Student: The target is large ribosomal subunit protein uL16 from Chlamydia trachomatis serovar D.

Target sequence: MLMPKRTKFRKQQKGQFAGLSKGATFVDFGEFGMQTLERGWITSRQIEACRVAINRYLKRKGKVWIRVFPDKSVTKKPAETRMGKGKGAPDHWVVVVRPGRILFEVANVSKEDAQDALRRAAAKLGIRTRFVKRVERV

Starting minibinder: GEEEEAEFRELMAQIAQARAQLGEDSEQGQEGFAYQVQEEGEELDYNQFLIKWYKSFLQFLQSQ

Structure prediction before any mutation:
Amino acid sequence: MLMPKRTKFRKQQKGQFAGLSKGATFVDFGEFGMQTLERGWITSRQIEACRVAINRYLKRKGKVWIRVFPDKSVTKKPAETRMGKGKGAPDHWVVVVRPGRILFEVANVSKEDAQDALRRAAAKLGIRTRFVKRVERV
Amino acid sequence: GEEEEAEFRELMAQIAQARAQLGEDSEQGQEGFAYQVQEEGEELDYNQFLIKWYKSFLQFLQSQ
């Protein structure tokens, strides 16, 4: 009759579910951020374009953080199989994002400037995003 | 330049090695990562940006 009953929570405990989405979905470093609304791939070139757009709009004032890293390689082997080659070599890099992911954060700028800077950066992306503000948590 | 590309290639090799040691399920383990863009009076070109960005990510992985 004495059944151990304490082991099933361990599998749920391994479920770093509590930290996973919360850590990726809140502005943690700056005051304002750009949050994704869709799932998708974002290339390193797109992130660079966003960085440039933000810095140029803010005239390099304030602080800017990038919250993603394109750690997925995409190899280019044309859809048609040729005896050529071009296999194995990475063509470019992407990051896979899910809705709620913070991509960029900014600080030391007005809310209006942050909104405009992040809107210009969002135009470089292929997914929808929204403007978010840091929420105090204490 | 070419020195930057060689450094980039080495960084990518080290990143791939660090990710392999963390396992494949850790590719989403970048949610605590942040790279603060540090720009002065001139704009970094793409390769210079990648080097700084990738160095920051490598340090983040090694702190895991």

Tutor: All structures and binding outcomes here are computed predictions, untested by experiment.

Student: Would the binder with F33W, E39W and E43W bind better or worse than its parent, the starting design?

Tutor: Far worse, by prediction, so the parent stays. Binder Phe33 lies against target Val68 and Phe69, while binder Glu39 and Glu43 form salt bridges with target Arg51 and Arg56. Losing those charges while adding bulk may be costly, but the new complex is too uncertain to show why.

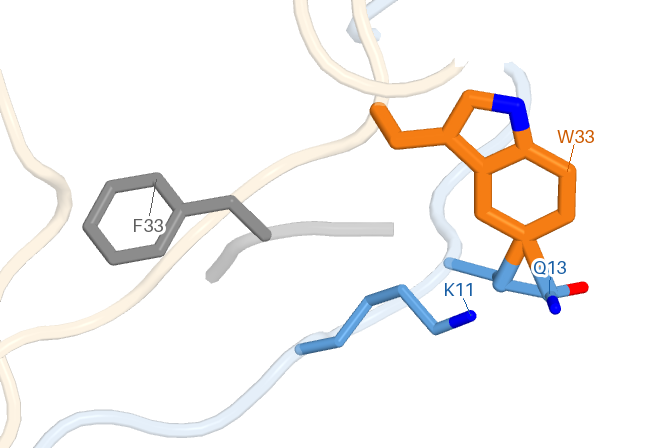
F33W near target Lys11 and Gln13, with the parent overlaid on the new pose, the old side chain gray, the new orange and target residues blue. Throughout, dashed lines are the polar contacts of just the one model drawn; the text goes by what most predictions agree on, which may be fewer bonds.

Student: Is binding diminished with F33W, A34I and W53L?

Tutor: No, predicted binding is about the same, and the parent stays. Binder Trp53 touches target Ser44, Ile47, Ile66, Phe69 and Pro70 and hydrogen-bonds to the Val68 backbone; the smaller leucine reaches only Phe69 and Pro70. Binder Trp33 loses a backbone hydrogen bond to target Arg67, but it and Ile34 now rest against that arginine, perhaps compensating.

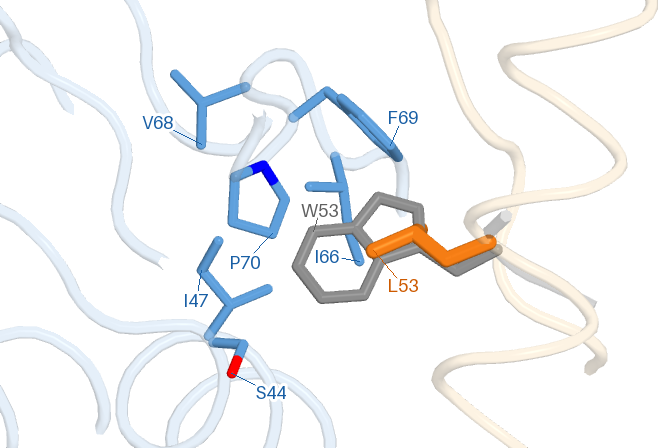
W53L among target Ser44, Ile47, Ile66, Phe69 and Pro70.

Student: Do E39W and E42Q impair binding?

Tutor: No, modelled binding is left intact, though without a gain to carry forward. Binder Glu39 gives up its salt bridge to target Arg51 and hydrogen bond to Asn55, suggesting both are dispensable. The tryptophan only grazes target Arg60, as does binder residue 42 in either form.

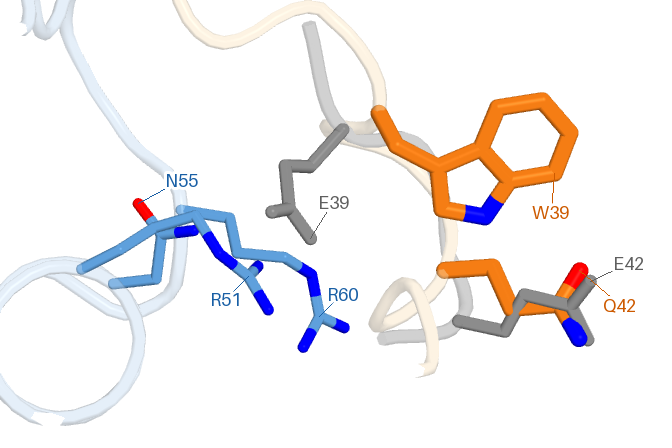
E39W and E42Q with target Arg51, Asn55 and Arg60.

Student: Would the design with F49Q and W53H bind better or worse?

Tutor: Neither; the prediction is about the same, so the parent remains. Binder Phe49 contacts target Glu48, Arg51 and Ile66, whereas glutamine keeps only Glu48. Binder His53 covers less surface than tryptophan but still meets target Phe69 and bonds to the Val68 backbone, plausibly through its own ring NH. A new salt bridge from binder Glu27 to target Arg98 may offset the losses.

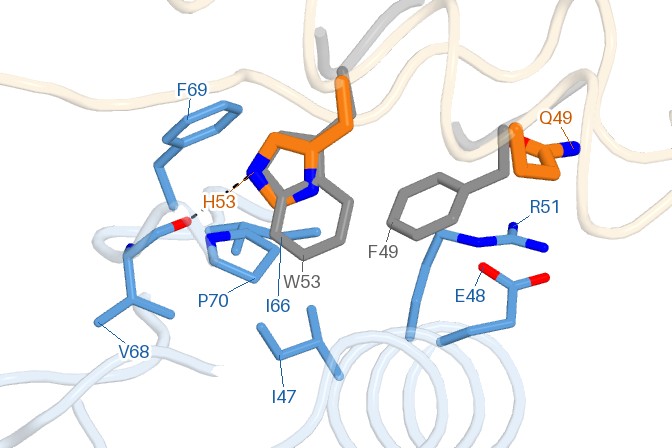
W53H and F49Q with target Glu48, Arg51, Val68 and Phe69.

Student: Is binding diminished with Y46K, F49E and F57W?

Tutor: Yes, predicted binding is diminished, and the swaps are dropped. At binder position 46, lysine trades tyrosine's hydrogen bond to target Ser44 and contact with Arg45 for a salt bridge to Glu48. Binder Glu49 retains only target Arg51, while binder Trp57 adds target Asp71 to its Phe69 contact. Replacing two rings with charges may cost too much nonpolar contact, though no swap is tested alone.

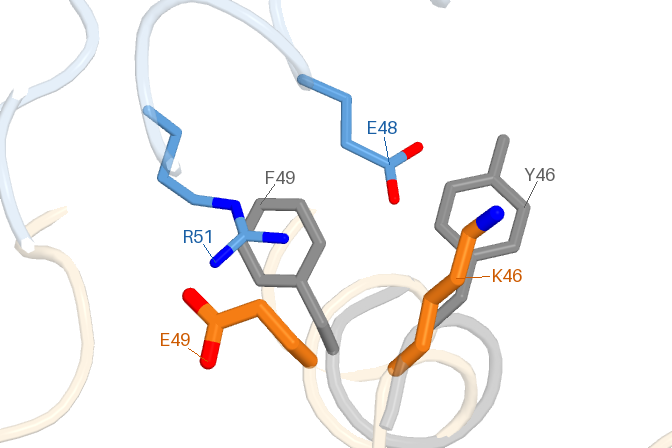
Y46K and F49E beside target Glu48 and Arg51, with the parent overlaid on the new pose.

Student: Do L50M and Y54M impair binding?

Tutor: No, they improve predicted binding, and this design becomes the parent. Binder Leu50 hardly reaches target Ser44, but methionine settles against both Ser44 and Phe69. Binder Met54 keeps tyrosine's contact with target Phe69 and loses Pro70. Flexible nonpolar chains may fit better around that ring, but the credit belongs to the pair.

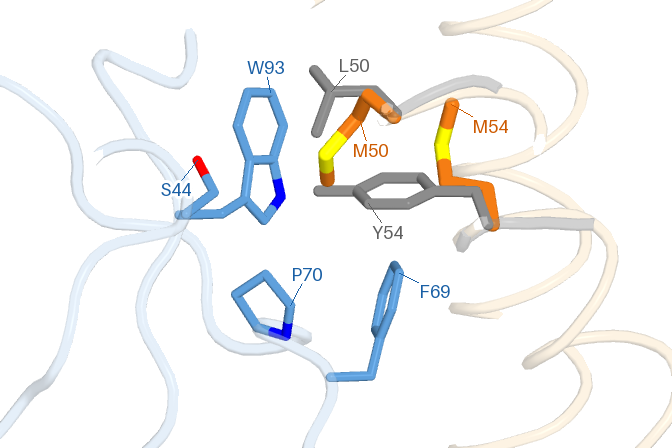
Y54M and L50M with target Ser44, Phe69, Pro70 and Trp93.

Student: Would the design with Q30N and V37M bind better or worse than this parent?

Tutor: Neither; it is expected to bind about equally, and is set aside. Binder Gln30 touches target Phe69 and bonds to its backbone, whereas the shorter asparagine bonds to target Asp71. Binder Met37 preserves valine's contacts with target Arg51, Val64 and Ile66, including a backbone pairing with Val64 that uses no side-chain atoms.

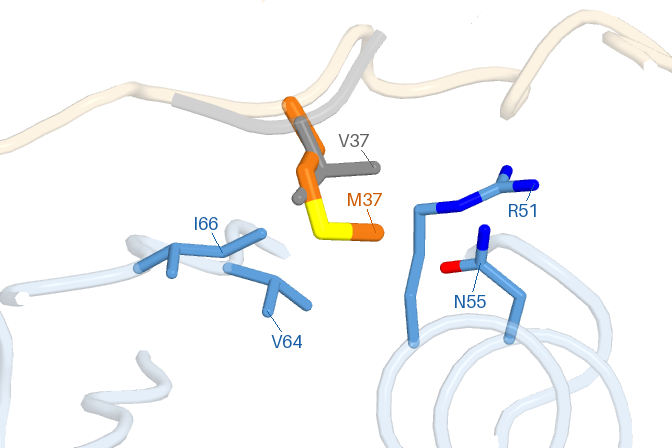
V37M among target Arg51, Asn55, Val64 and Ile66.

Student: Is binding diminished with Q36Y, L44W and F49Y?

Tutor: Yes, greatly in the prediction, so the parent stands. Binder Tyr36 keeps target Trp65 and adds Lys63. Binder Trp44 leans on target Arg51, where leucine made a backbone hydrogen bond, and binder Tyr49 retains phenylalanine's partners. Elsewhere, binder Glu43 loses its salt bridge to target Arg56. These modest shifts don't readily explain so large a drop.

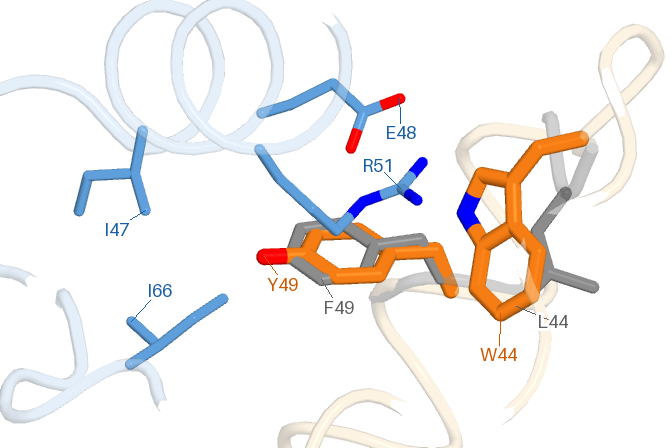
F49Y and L44W with target Ile47, Glu48, Arg51 and Ile66.

Student: Do A34Y, Q36R and F49Y impair binding?

Tutor: Yes, computed binding is severely impaired, and none is kept. In the parent, binder Ala34 and Gln36 sit against target Phe29 and Trp65, respectively; the variant cannot be placed reliably. Like the previous design, it enlarges binder residue 36 and adds a hydroxyl at 49, making both suspects without isolating either.

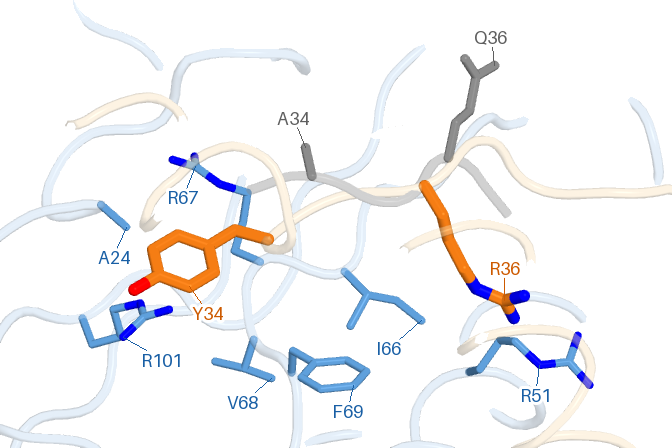
A34Y and Q36R with target Ile66, Arg67, Val68 and Phe69.

Student: Would the design with F8W and V37I bind better or worse?

Tutor: About the same, as modelled, so the parent is unchanged. Binder Phe8 rests on target Trp93, which the bulkier tryptophan merely brushes. Binder Ile37, branched and nonpolar like valine, keeps the contacts with target Arg51, Val64 and Ile66 and the backbone pairing.

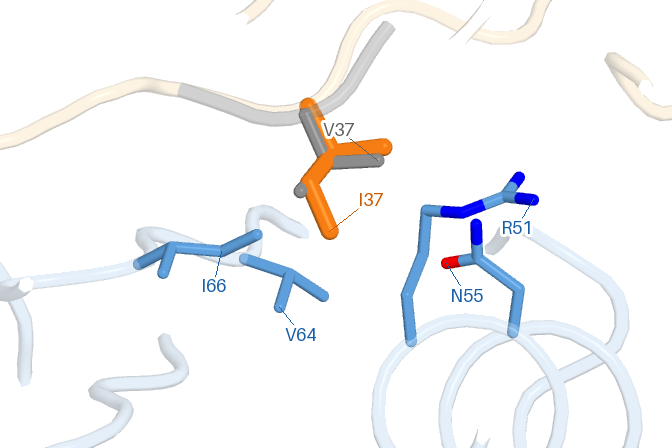
V37I among target Arg51, Asn55, Val64 and Ile66.

Student: Is binding diminished with R19K and G41D?

Tutor: No, predicted binding is slightly enhanced, and both swaps join the parent. In the binder's first helix, Lys19 keeps arginine's salt bridge to target Asp71 with less packing. With aspartate at binder position 41, the backbone hydrogen bond shifts from target Arg60 to Arg51. A negative charge may suit those basic neighbours, though its share is unclear.

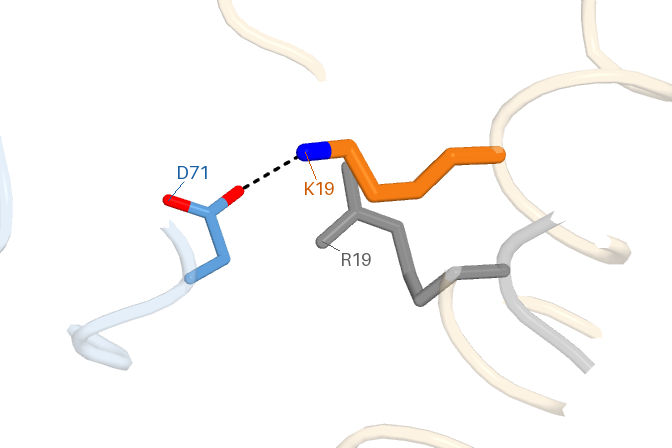
R19K beside target Asp71.

Student: Do Q30N and W53L impair binding?

Tutor: No, expected binding holds level, and the parent stays. Binder Asn30 again bonds to target Asp71 instead of the Phe69 backbone. Binder Leu53 keeps only target Phe69, giving up Ile47, Ile66, Pro70 and the bond to Val68. Tryptophan's broad footprint apparently matters less than it looks.

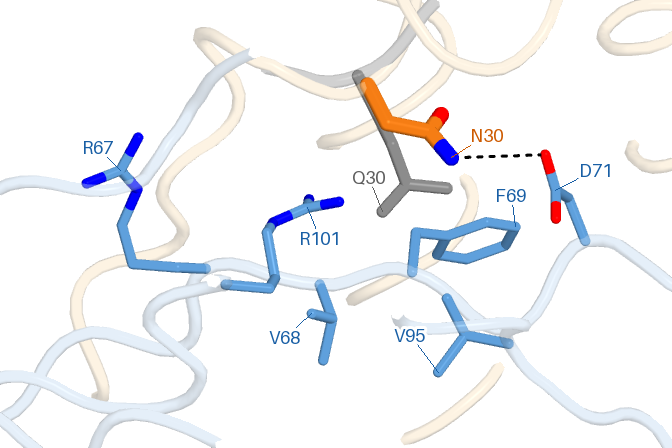
Q30N with target Phe69, Asp71 and Arg101.

Student: Would the design with R9Y, E31I and E39W bind the target better or worse than the parent?

Tutor: Slightly better, by prediction, and all three swaps are carried forward. In the binder's loop, Ile31 extends glutamate's contact with target Gly23 to Lys22 and Ala24, keeping the backbone bond to Arg67. Binder Trp39 stays against target Arg60 but loses the salt bridge Glu39 makes there in this parent. Binder residue 9 has no consistent partner either way. Added nonpolar contact may explain the small gain.

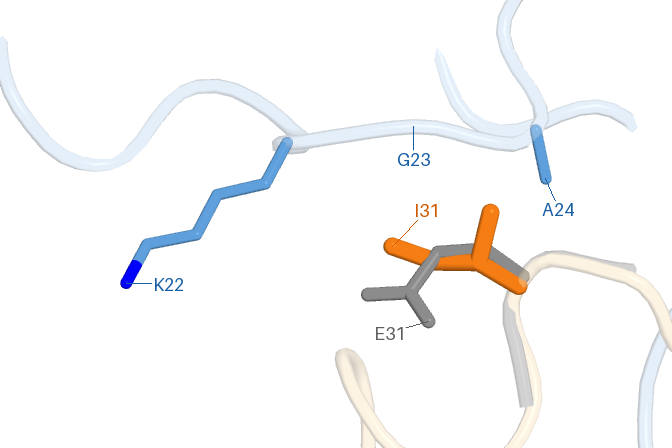
E31I beside target Lys22, Gly23 and Ala24.

Student: Is binding diminished with W53F and F57H?

Tutor: No, computed binding is about level, so the parent is retained. Binder Phe53 loses target Ser44 and, lacking a ring NH, the bond to Val68, yet still covers the nonpolar Ile47, Ile66, Phe69 and Pro70. Binder His57 meets target Phe69, as phenylalanine does.

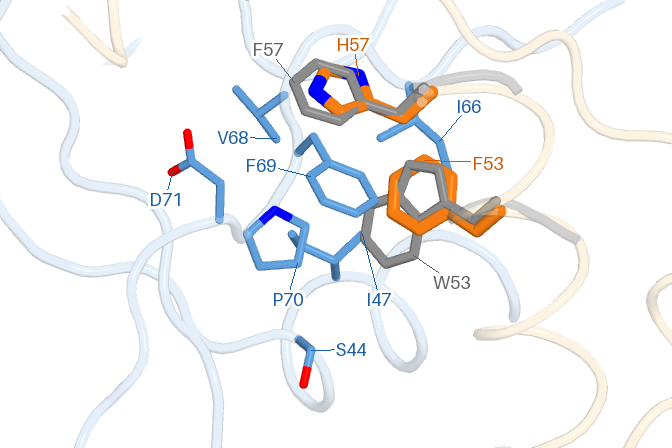
W53F and F57H with target Ile47, Ile66, Phe69 and Pro70.

Student: Do F8M, I31E and W53F impair binding?

Tutor: No, they improve predicted binding, and all are kept. Binder Met8 takes over phenylalanine's contact with target Trp93, and binder Glu31 returns to its narrower contact with target Gly23, still bonded to Arg67. Binder Phe53 covers the same nonpolar patch as in the previous design. Binder Tyr9 now touches target Trp93 and bonds to the Pro90 backbone, while binder Met12 reaches target Phe69. The first helix may sit better, but the previous design gains similar packing without improving, so the cause is uncertain.

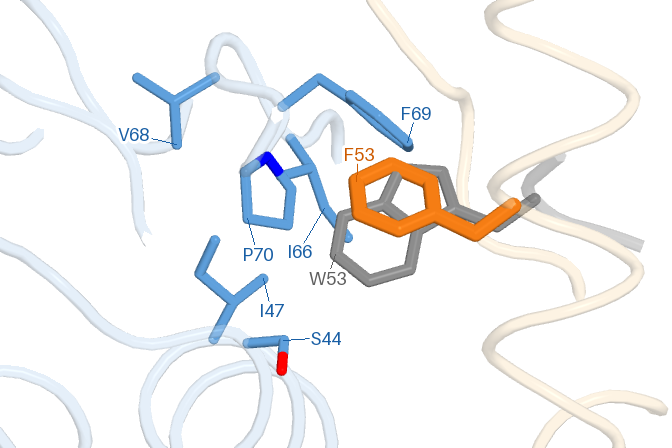
W53F among target Ile47, Ile66, Val68, Phe69 and Pro70.

Student: Which design is best overall?

Tutor: That last one, predicted to bind far better than the start, with a confidently modelled interface. It carries F8M, R9Y, R19K, E39W, G41D, L50M, W53F and Y54M.

Its sequence: GEEEEAEMYELMAQIAQAKAQLGEDSEQGQEGFAYQVQWEDEELDYNQFMIKFMKSFLQFLQSQ

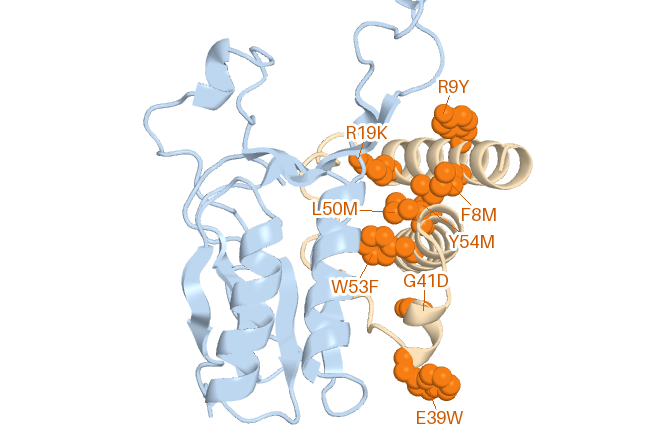
The final complex, with the target pale blue, the binder pale orange and side chains that differ from the start as orange spheres.

Student: What does this target want from a binder?

Tutor: The predictions favor nonpolar cover around target Phe69, supplied by binder Met12, Ile15, Phe33, Phe53, Met54 and Phe57. Methionines at binder positions 50 and 54 help as a pair, and 53 tolerates side chains smaller than tryptophan. Binder Met8 and Tyr9 extend the cover to target Trp93.

They also favor a binder loop held by backbone bonds, from residues 31 and 33 to target Arg67, 35 to target Ile66 and 37 to target Val64, with valine, isoleucine or methionine at 37. A positive side chain at binder position 19 pairs with target Asp71, and binder Tyr46 and Phe49 lie along the target's helix.

They disfavor the combinations that put charges at binder positions 46 and 49, pair a larger residue 36 with Tyr49, or place tryptophan at 33, 39 and 43 together. Those warnings apply to groups of swaps, since none is tested alone.